The target is the Maf-like protein of Saccharomycetales, with the sequence: MTEIAPFNHPVYEALKGKRFVLASTSPRRLEILNSLGFTDVEIIASNFPEDLDKSQHTPENYVLNTAIAKGRDVFEAIKNKGESVDLILAADTVVEVNGTLFEKPRNREEHFNAIKTCRDSPHPVRAISGVVLLIVKGEGSSMKYTQETFTESTEIIMDKDATDAMIDAYINTGEGSKVAGGFKIQGFGALFMKGVIGDYMNVVGLPFTSTFRTICHGLDVSL

The starting minibinder has the sequence: RRNVLTAEDLDRLEDALEAFLERRAEEADVDLEELLARYGPVRFYRNENGELVFETEDGVHVV

The predicted pose of the binder on its target:
Amino acid sequence: MTEIAPFNHPVYEALKGKRFVLASTSPRRLEILNSLGFTDVEIIASNFPEDLDKSQHTPENYVLNTAIAKGRDVFEAIKNKGESVDLILAADTVVEVNGTLFEKPRNREEHFNAIKTCRDSPHPVRAISGVVLLIVKGEGSSMKYTQETFTESTEIIMDKDATDAMIDAYINTGEGSKVAGGFKIQGFGALFMKGVIGDYMNVVGLPFTSTFRTICHGLDVSL
Amino acid sequence: RRNVLTAEDLDRLEDALEAFLERRAEEADVDLEELLARYGPVRFYRNENGELVFETEDGVHVV
Repeated sequence: MTEIAPFNHPVYEALKGKRFVLASTSPRRLEILNSLGFTDVEIIASNFPEDLDKSQHTPENYVLNTAIAKGRDVFEAIKNKGESVDLILAADTVVEVNGTLFEKPRNREEHFNAIKTCRDSPHPVRAISGVVLLIVKGEGSSMKYTQETFTESTEIIMDKDATDAMIDAYINTGEGSKVAGGFKIQGFGALFMKGVIGDYMNVVGLPFTSTFRTICHGLDVSL
Repeated sequence: RRNVLTAEDLDRLEDALEAFLERRAEEADVDLEELLARYGPVRFYRNENGELVFETEDGVHVV
């Protein structure tokens, strides 16, 4: 593979010497951050239960409030250990069809039902992410943050000709068990898709352009 | 960087953490969700010996 020239931007200089934490264990989100050029990133992940009442939130508010709670949990843990941090990025993602939210499937029955519903529904299938960046100031007991947030929706065009046998075969691989909706666009899950409308990386796990813009804005760096 | 993790490292760490939590929930005879609510955030990193580690509030666990 031929090496390409570096993508230069003031945001990378602004990050030098700063502690940047990703509040997620998602391998895909780490890869996306690395692809954006943010490579010196620590993993400190919240075990926050995803038990917000879905009936009391729009899908966008649900994922955003979940992301905010994850970021806050990590901030408090760092502060309580007497450490410092400059940035914390948190995210949450669901697949939505006609108001029904599909998170990580908990078992085979849920997994099959999620993919079948996405395939068969006459309504749009959307990956919806909520993202928060915590911008931390101060030290010790005076450490505090402001936050920048966004939500982003990407429509997934499903292949309606995919068969139940293909869904069974896919679930047997174990590939989709850790992703919202139960199918992974970076793998065999792409057999269930014909395309996307919007940010492709949002379907992978983290919006690309909006995340870059938010980090720049949080560091007071022009695009 | 010595503390840089790859996506493959995270897959291994997630699997190890899940197995650990399932064992702890079984030992304590509680739901996994109830157990998770007791734990603060988990840290993933490589130690000085190059080993993958997940650190909970009650200990450091080498994968």

All structures and binding effects described here are computed predictions, not measurements.

The first candidate makes the edits V4L+L36Q+F44W in the starting binder, the initial template. V4 grazes target T39, L36 rests on target N47, and F44, in the first strand, lies against target T25 and I43 while pairing backbones with the latter. Following these edits, the target is predicted to be bound far worse than by the template. No reliable bound structure emerges. Tryptophan may be too large for the phenylalanine site, but its effect cannot be separated from the others.

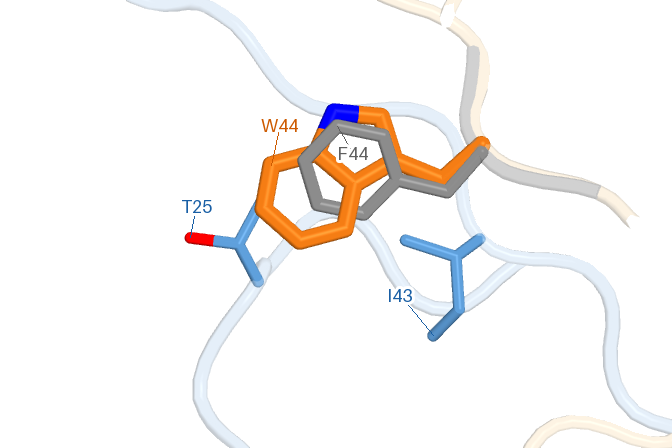
Binder edit F44W beside target T25 and I43, with the old side chain gray, the new one orange and target residues blue. Here and below, any dashes link polar atoms that lie close in one sampled model; a bond that most other predictions lack is treated as absent in the text.

A7V+L36Y enlarges a side chain in each binder helix, where A7 touches target P27 and E31 and L36 touches target N47. In the prediction, the pair seems to hurt binding, and it is dropped. Both new residues keep the same partners, while binder P41 loses target V74. The added bulk may shift the binder without reaching new surface.

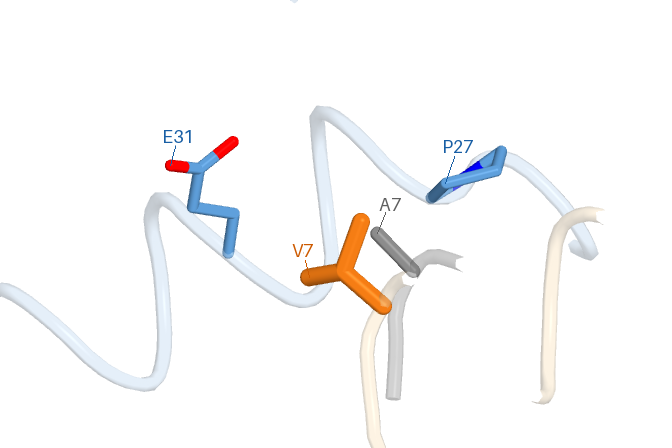
Binder edit A7V with target P27 and E31.

In A37S+P41E, the alanine has no stable target contact, whereas the proline, in the first strand, meets target S46, D73, V74 and A77. The binder bearing these edits is expected to engage the target less tightly than the template does. E41 touches target I44 and A77 and forms a salt bridge with target K81, while S37 skims target N47 and P49. An exposed ion pair may not repay the lost proline packing.

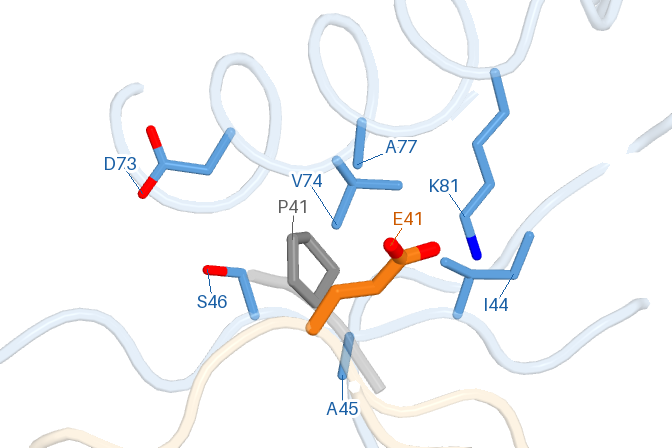
Binder edit P41E among target I44, S46, D73, V74, A77 and K81.

A37R+P41T replaces the same free alanine and well-packed proline. Our model suggests that the pair enhances recognition of the target, and this candidate becomes the template. R37 finds no lasting partner, T41 sits against target A45 and A77, and binder Y39 and G40 gain backbone hydrogen bonds to target N47. Threonine favors extended strands and may improve the pairing between the chains, although neither edit is tested alone.

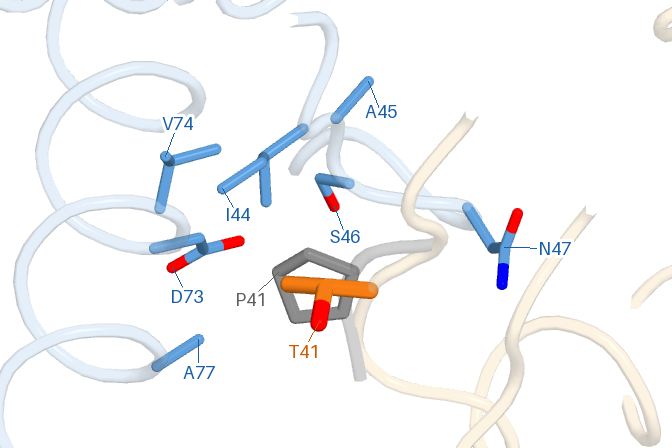
Binder edit P41T with target A45, S46, N47 and A77.

R37W+V42Y introduces aromatic rings at the unengaged R37 and at V42, which contacts target A45 and N47 and pairs backbones with the former. With these edits, modelled binding is weaker than the template's. W37 reaches target P49, and Y42 retains the valine's contacts while adding target T25 and a hydrogen bond to target N47. The richer contacts do not explain the decline.

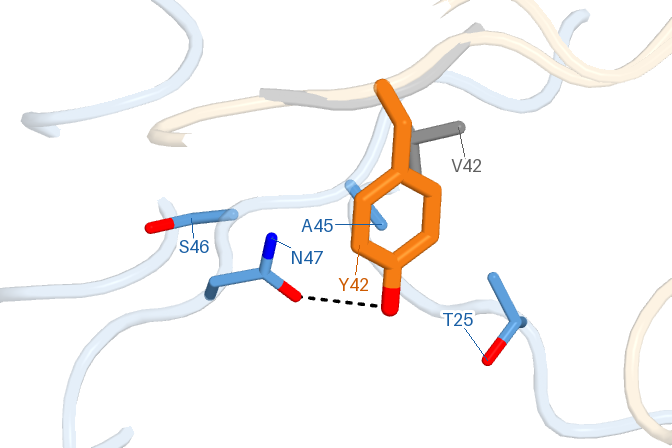
Binder edit V42Y with target T25, A45, S46 and N47.

R1K+E14D+E55N alters three charged positions. R1 has no regular partner, E14 in the first helix hydrogen-bonds to target T25, and E55 in the second strand forms a salt bridge with target K81. The combination appears to harm predicted binding. The shorter D14 trades target T25 for a salt bridge with target K178, and neutral N55 disengages. Either lost interaction could account for the cost.

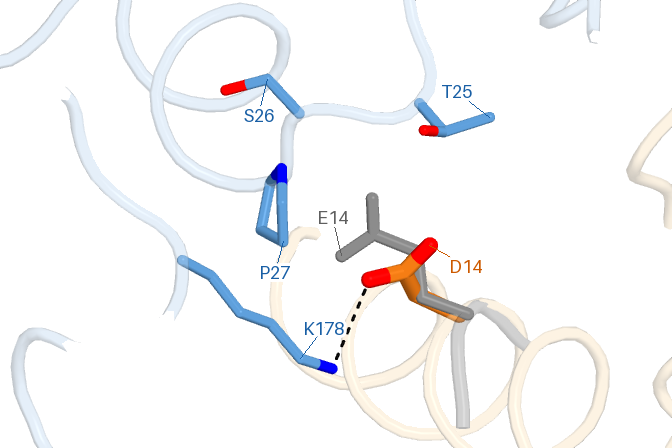
Binder edit E14D near target T25, S26, P27 and K178.

G40Y+R43Y changes a loop glycine, whose backbone pairs with target N47, and a strand arginine. R43 lies on target I44 and forms a salt bridge with target E83, despite the target's positive R19 and K81 nearby. This binder is computed to hold the target less tightly than the template does. Y40 preserves the pairing and hydrogen-bonds to target D73, and Y43 touches target I44 and K81. The salt bridge disappears, however, and binder T41 leaves target A45, losses that may outweigh the gains.

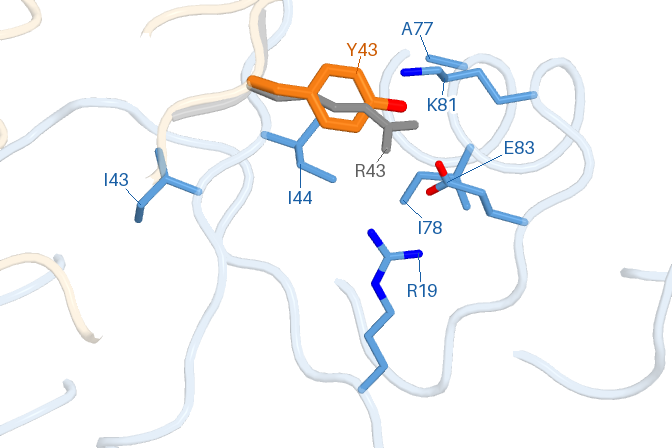
Binder edit R43Y among target R19, I44, K81 and E83.

In D11E+D29G+L36Q, D11 leans on target P27, D29 occupies a loop without steady target contact, and L36 meets target N47. The model indicates improved recognition, and all three edits enter the template. E11 and Q36 keep their predecessors' partners and G29 stays unengaged, so the contacts offer no clear explanation. Glutamine may suit the polar asparagine better than leucine does, or glycine may relax the loop. Since L36Q is tolerated here, suspicion in the first candidate falls more on F44W or V4L.

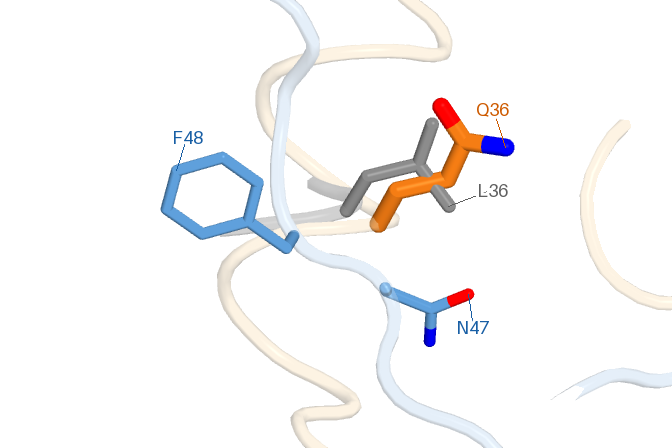
Binder edit L36Q beside target N47 and F48.

L5Y+E14G enlarges one side chain and removes another. L5 only brushes target L30, N34 and I43, while E14 touches target T25 and P27 and hydrogen-bonds to the threonine. After these edits, the target is expected to be bound far worse than by the template. Y5 settles on target L30 and I43, but G14 has no lasting contact, binder A7 loses target P27, and binder L10 loses target T25. Glycine may destabilize the first helix, or tyrosine may displace it.

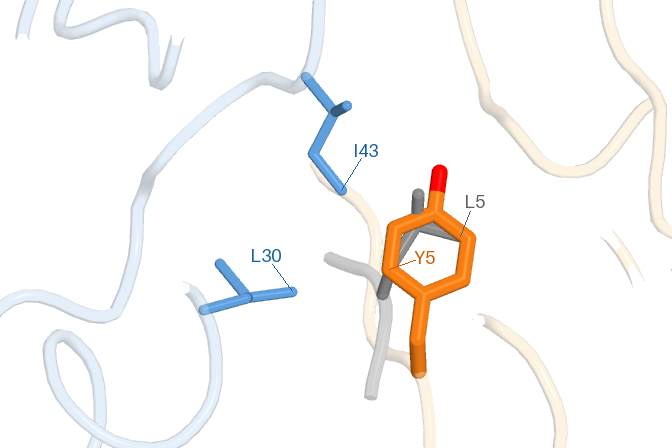
Binder edit L5Y with target L30 and I43.

L10V+E18D shortens two residues of that helix. L10 contacts target T25, P27, L30 and I43, and E18 forms a salt bridge with target K178. The pair seems to help modelled binding and is carried forward in the template. D18 preserves the bridge, while V10 touches only target P27 and I43. Binder V42 picks up target N47, and binder E14 lets go of target T25. Shorter side chains may let helix and strand seat better together, though the contacts alone do not account for the gain.

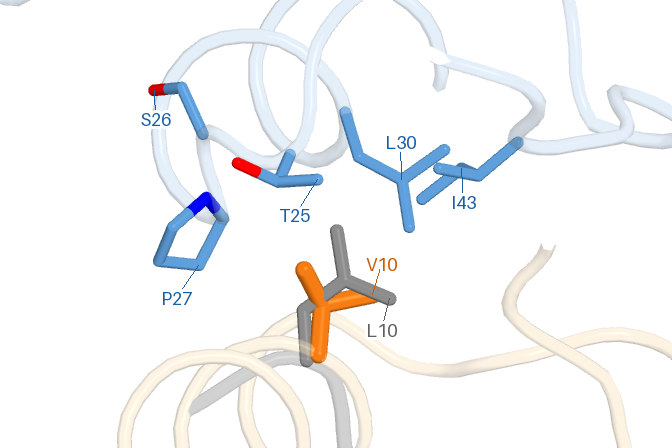
Binder edit L10V among target T25, P27, L30 and I43.

E14R+R38Q reverses the charge of E14, now resting against target K178, and neutralizes R38, which has no stable partner. The resulting binder is predicted to engage the target about as tightly as the template, which is retained. R14 comes near the like charge of target K104, and Q38 remains free. In this setting, position 14 apparently does not need an acid.

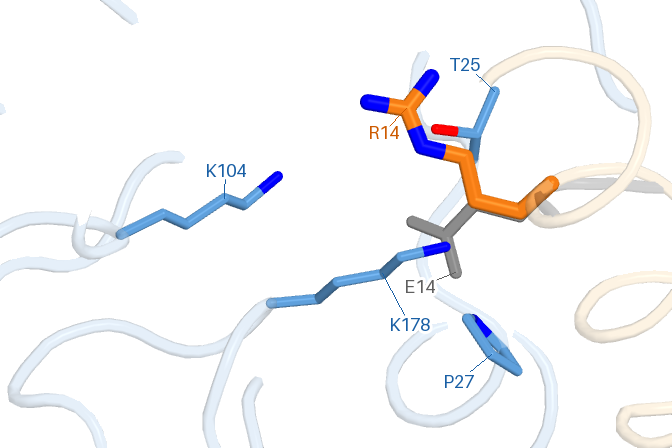
Binder edit E14R with target T25, P27, K104 and K178.

D18K+Y39V replaces the aspartate paired with target K178 and the loop tyrosine lying on target N47. Our model suggests that recognition is essentially unaffected, and the template stands. K18 disengages and V39 scarcely reaches target N47. Binder V42 also loses that asparagine, while binder Q36 gains target F48. The lost salt bridge may be dispensable because binder D15 can pair with the same lysine.

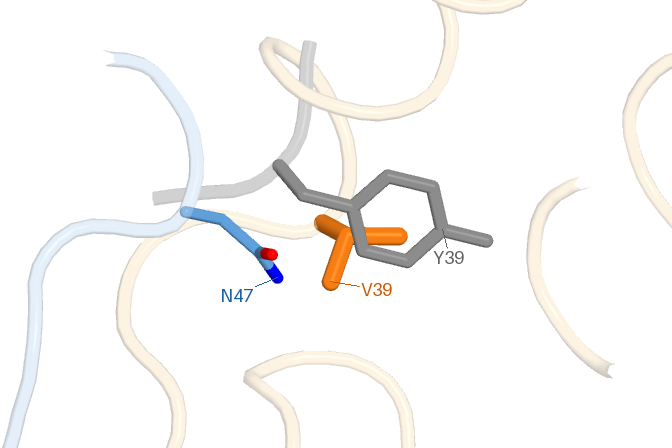
Binder edit Y39V beside target N47.

E14T+L17H edits the first helix, where E14 touches target K178 and L17 makes glancing contact with target N47. Following these edits, predicted binding stays about level with the template's, and neither is kept. T14 hydrogen-bonds to the backbone of target T25, and H17 remains peripheral. Binder V10 gains target T25 as binder V42 loses target N47, small exchanges that may cancel.

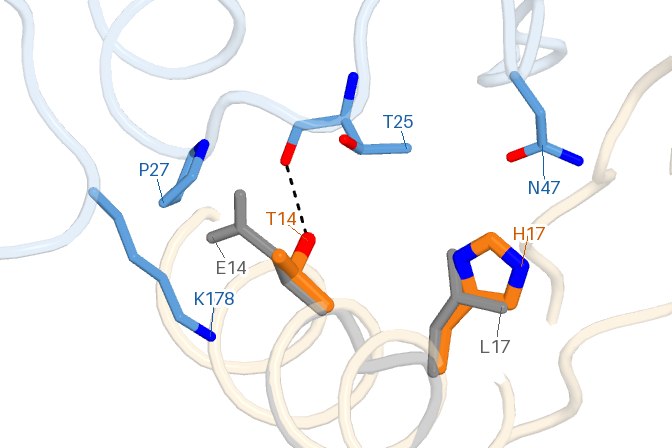
Binder edits E14T+L17H with target T25, P27, N47 and K178.

G40Y+F44H alters both ends of the paired segment. G40 bonds to the backbone of target N47, and F44 bonds to that of target I43, its ring covering target T25 and I43. By the calculation, these edits seem to damage binding severely. No dependable bound arrangement is found. Because an earlier candidate with G40Y still has a defined interface, the smaller, more polar histidine is the likelier cause, although the templates differ and both edits may contribute.

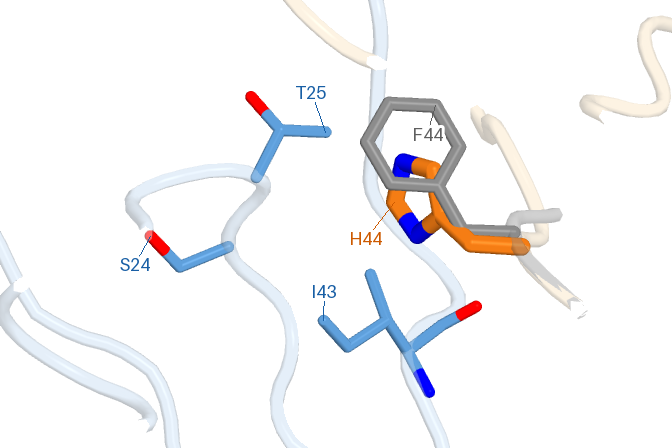
Binder edit F44H, laid onto the template's pose, with target S24, T25 and I43.

T41N+R43F+F44L rewrites much of the first strand. T41 touches target A45 and A77, R43 engages target I44 and E83, and F44 covers target T25 and I43. The binder bearing these edits is predicted to hold the target far less tightly than the template does. N41 meets target S46 and A77, F43 lies on target I44 and K81 without a salt bridge, and L44 keeps the phenylalanine's partners. Binder V42 loses its packing against target A45 and N47, and binder V10 shifts from target I43 to target T25 and L30. The strand probably fits less well, but no single edit can be blamed.

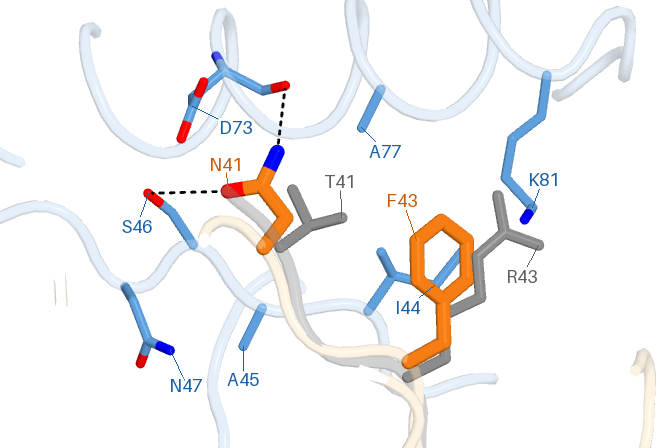
Binder edits T41N+R43F among target I44, A45, S46, A77 and K81.

The best design overall carries L10V+D11E+E18D+D29G+L36Q+A37R+P41T. Its interface is modelled with confidence, and it is predicted to bind far better than the starting binder.

Its sequence is: RRNVLTAEDVERLEDALDAFLERRAEEAGVDLEELQRRYGTVRFYRNENGELVFETEDGVHVV

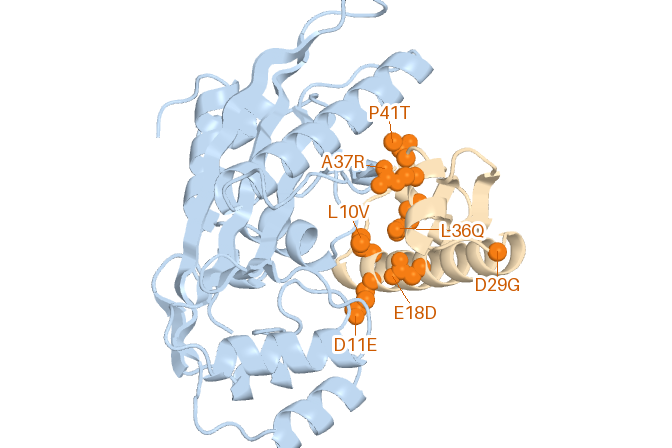
The final complex, with the target pale blue, the binder pale orange and side chains that differ from the start as orange spheres.

The predictions favor a binder whose G40, V42 and F44 pair backbones with target N47, A45 and I43. They prefer glycine at 40, compact beta-branched residues at 41 and 42, and phenylalanine at 44, where every candidate with a replacement fares far worse, always alongside other edits. Binder R43 and E55 supply charges complementary to target E83 and K81.

In the first helix, the favored design sets small nonpolar A7 and V10, together with E11, against target P27, and acidic D15 and D18 beside target K178. Position 18 appears tolerant, as does 14 once L10V+E18D is present. In the second helix, the long polar Q36 and R37 rest on target P49 and F48. The predictions discourage extra aromatic bulk along the paired segment, glycine within the first helix, and giving up the salt bridges at 43 and 55 for additional packing or a neutral side chain.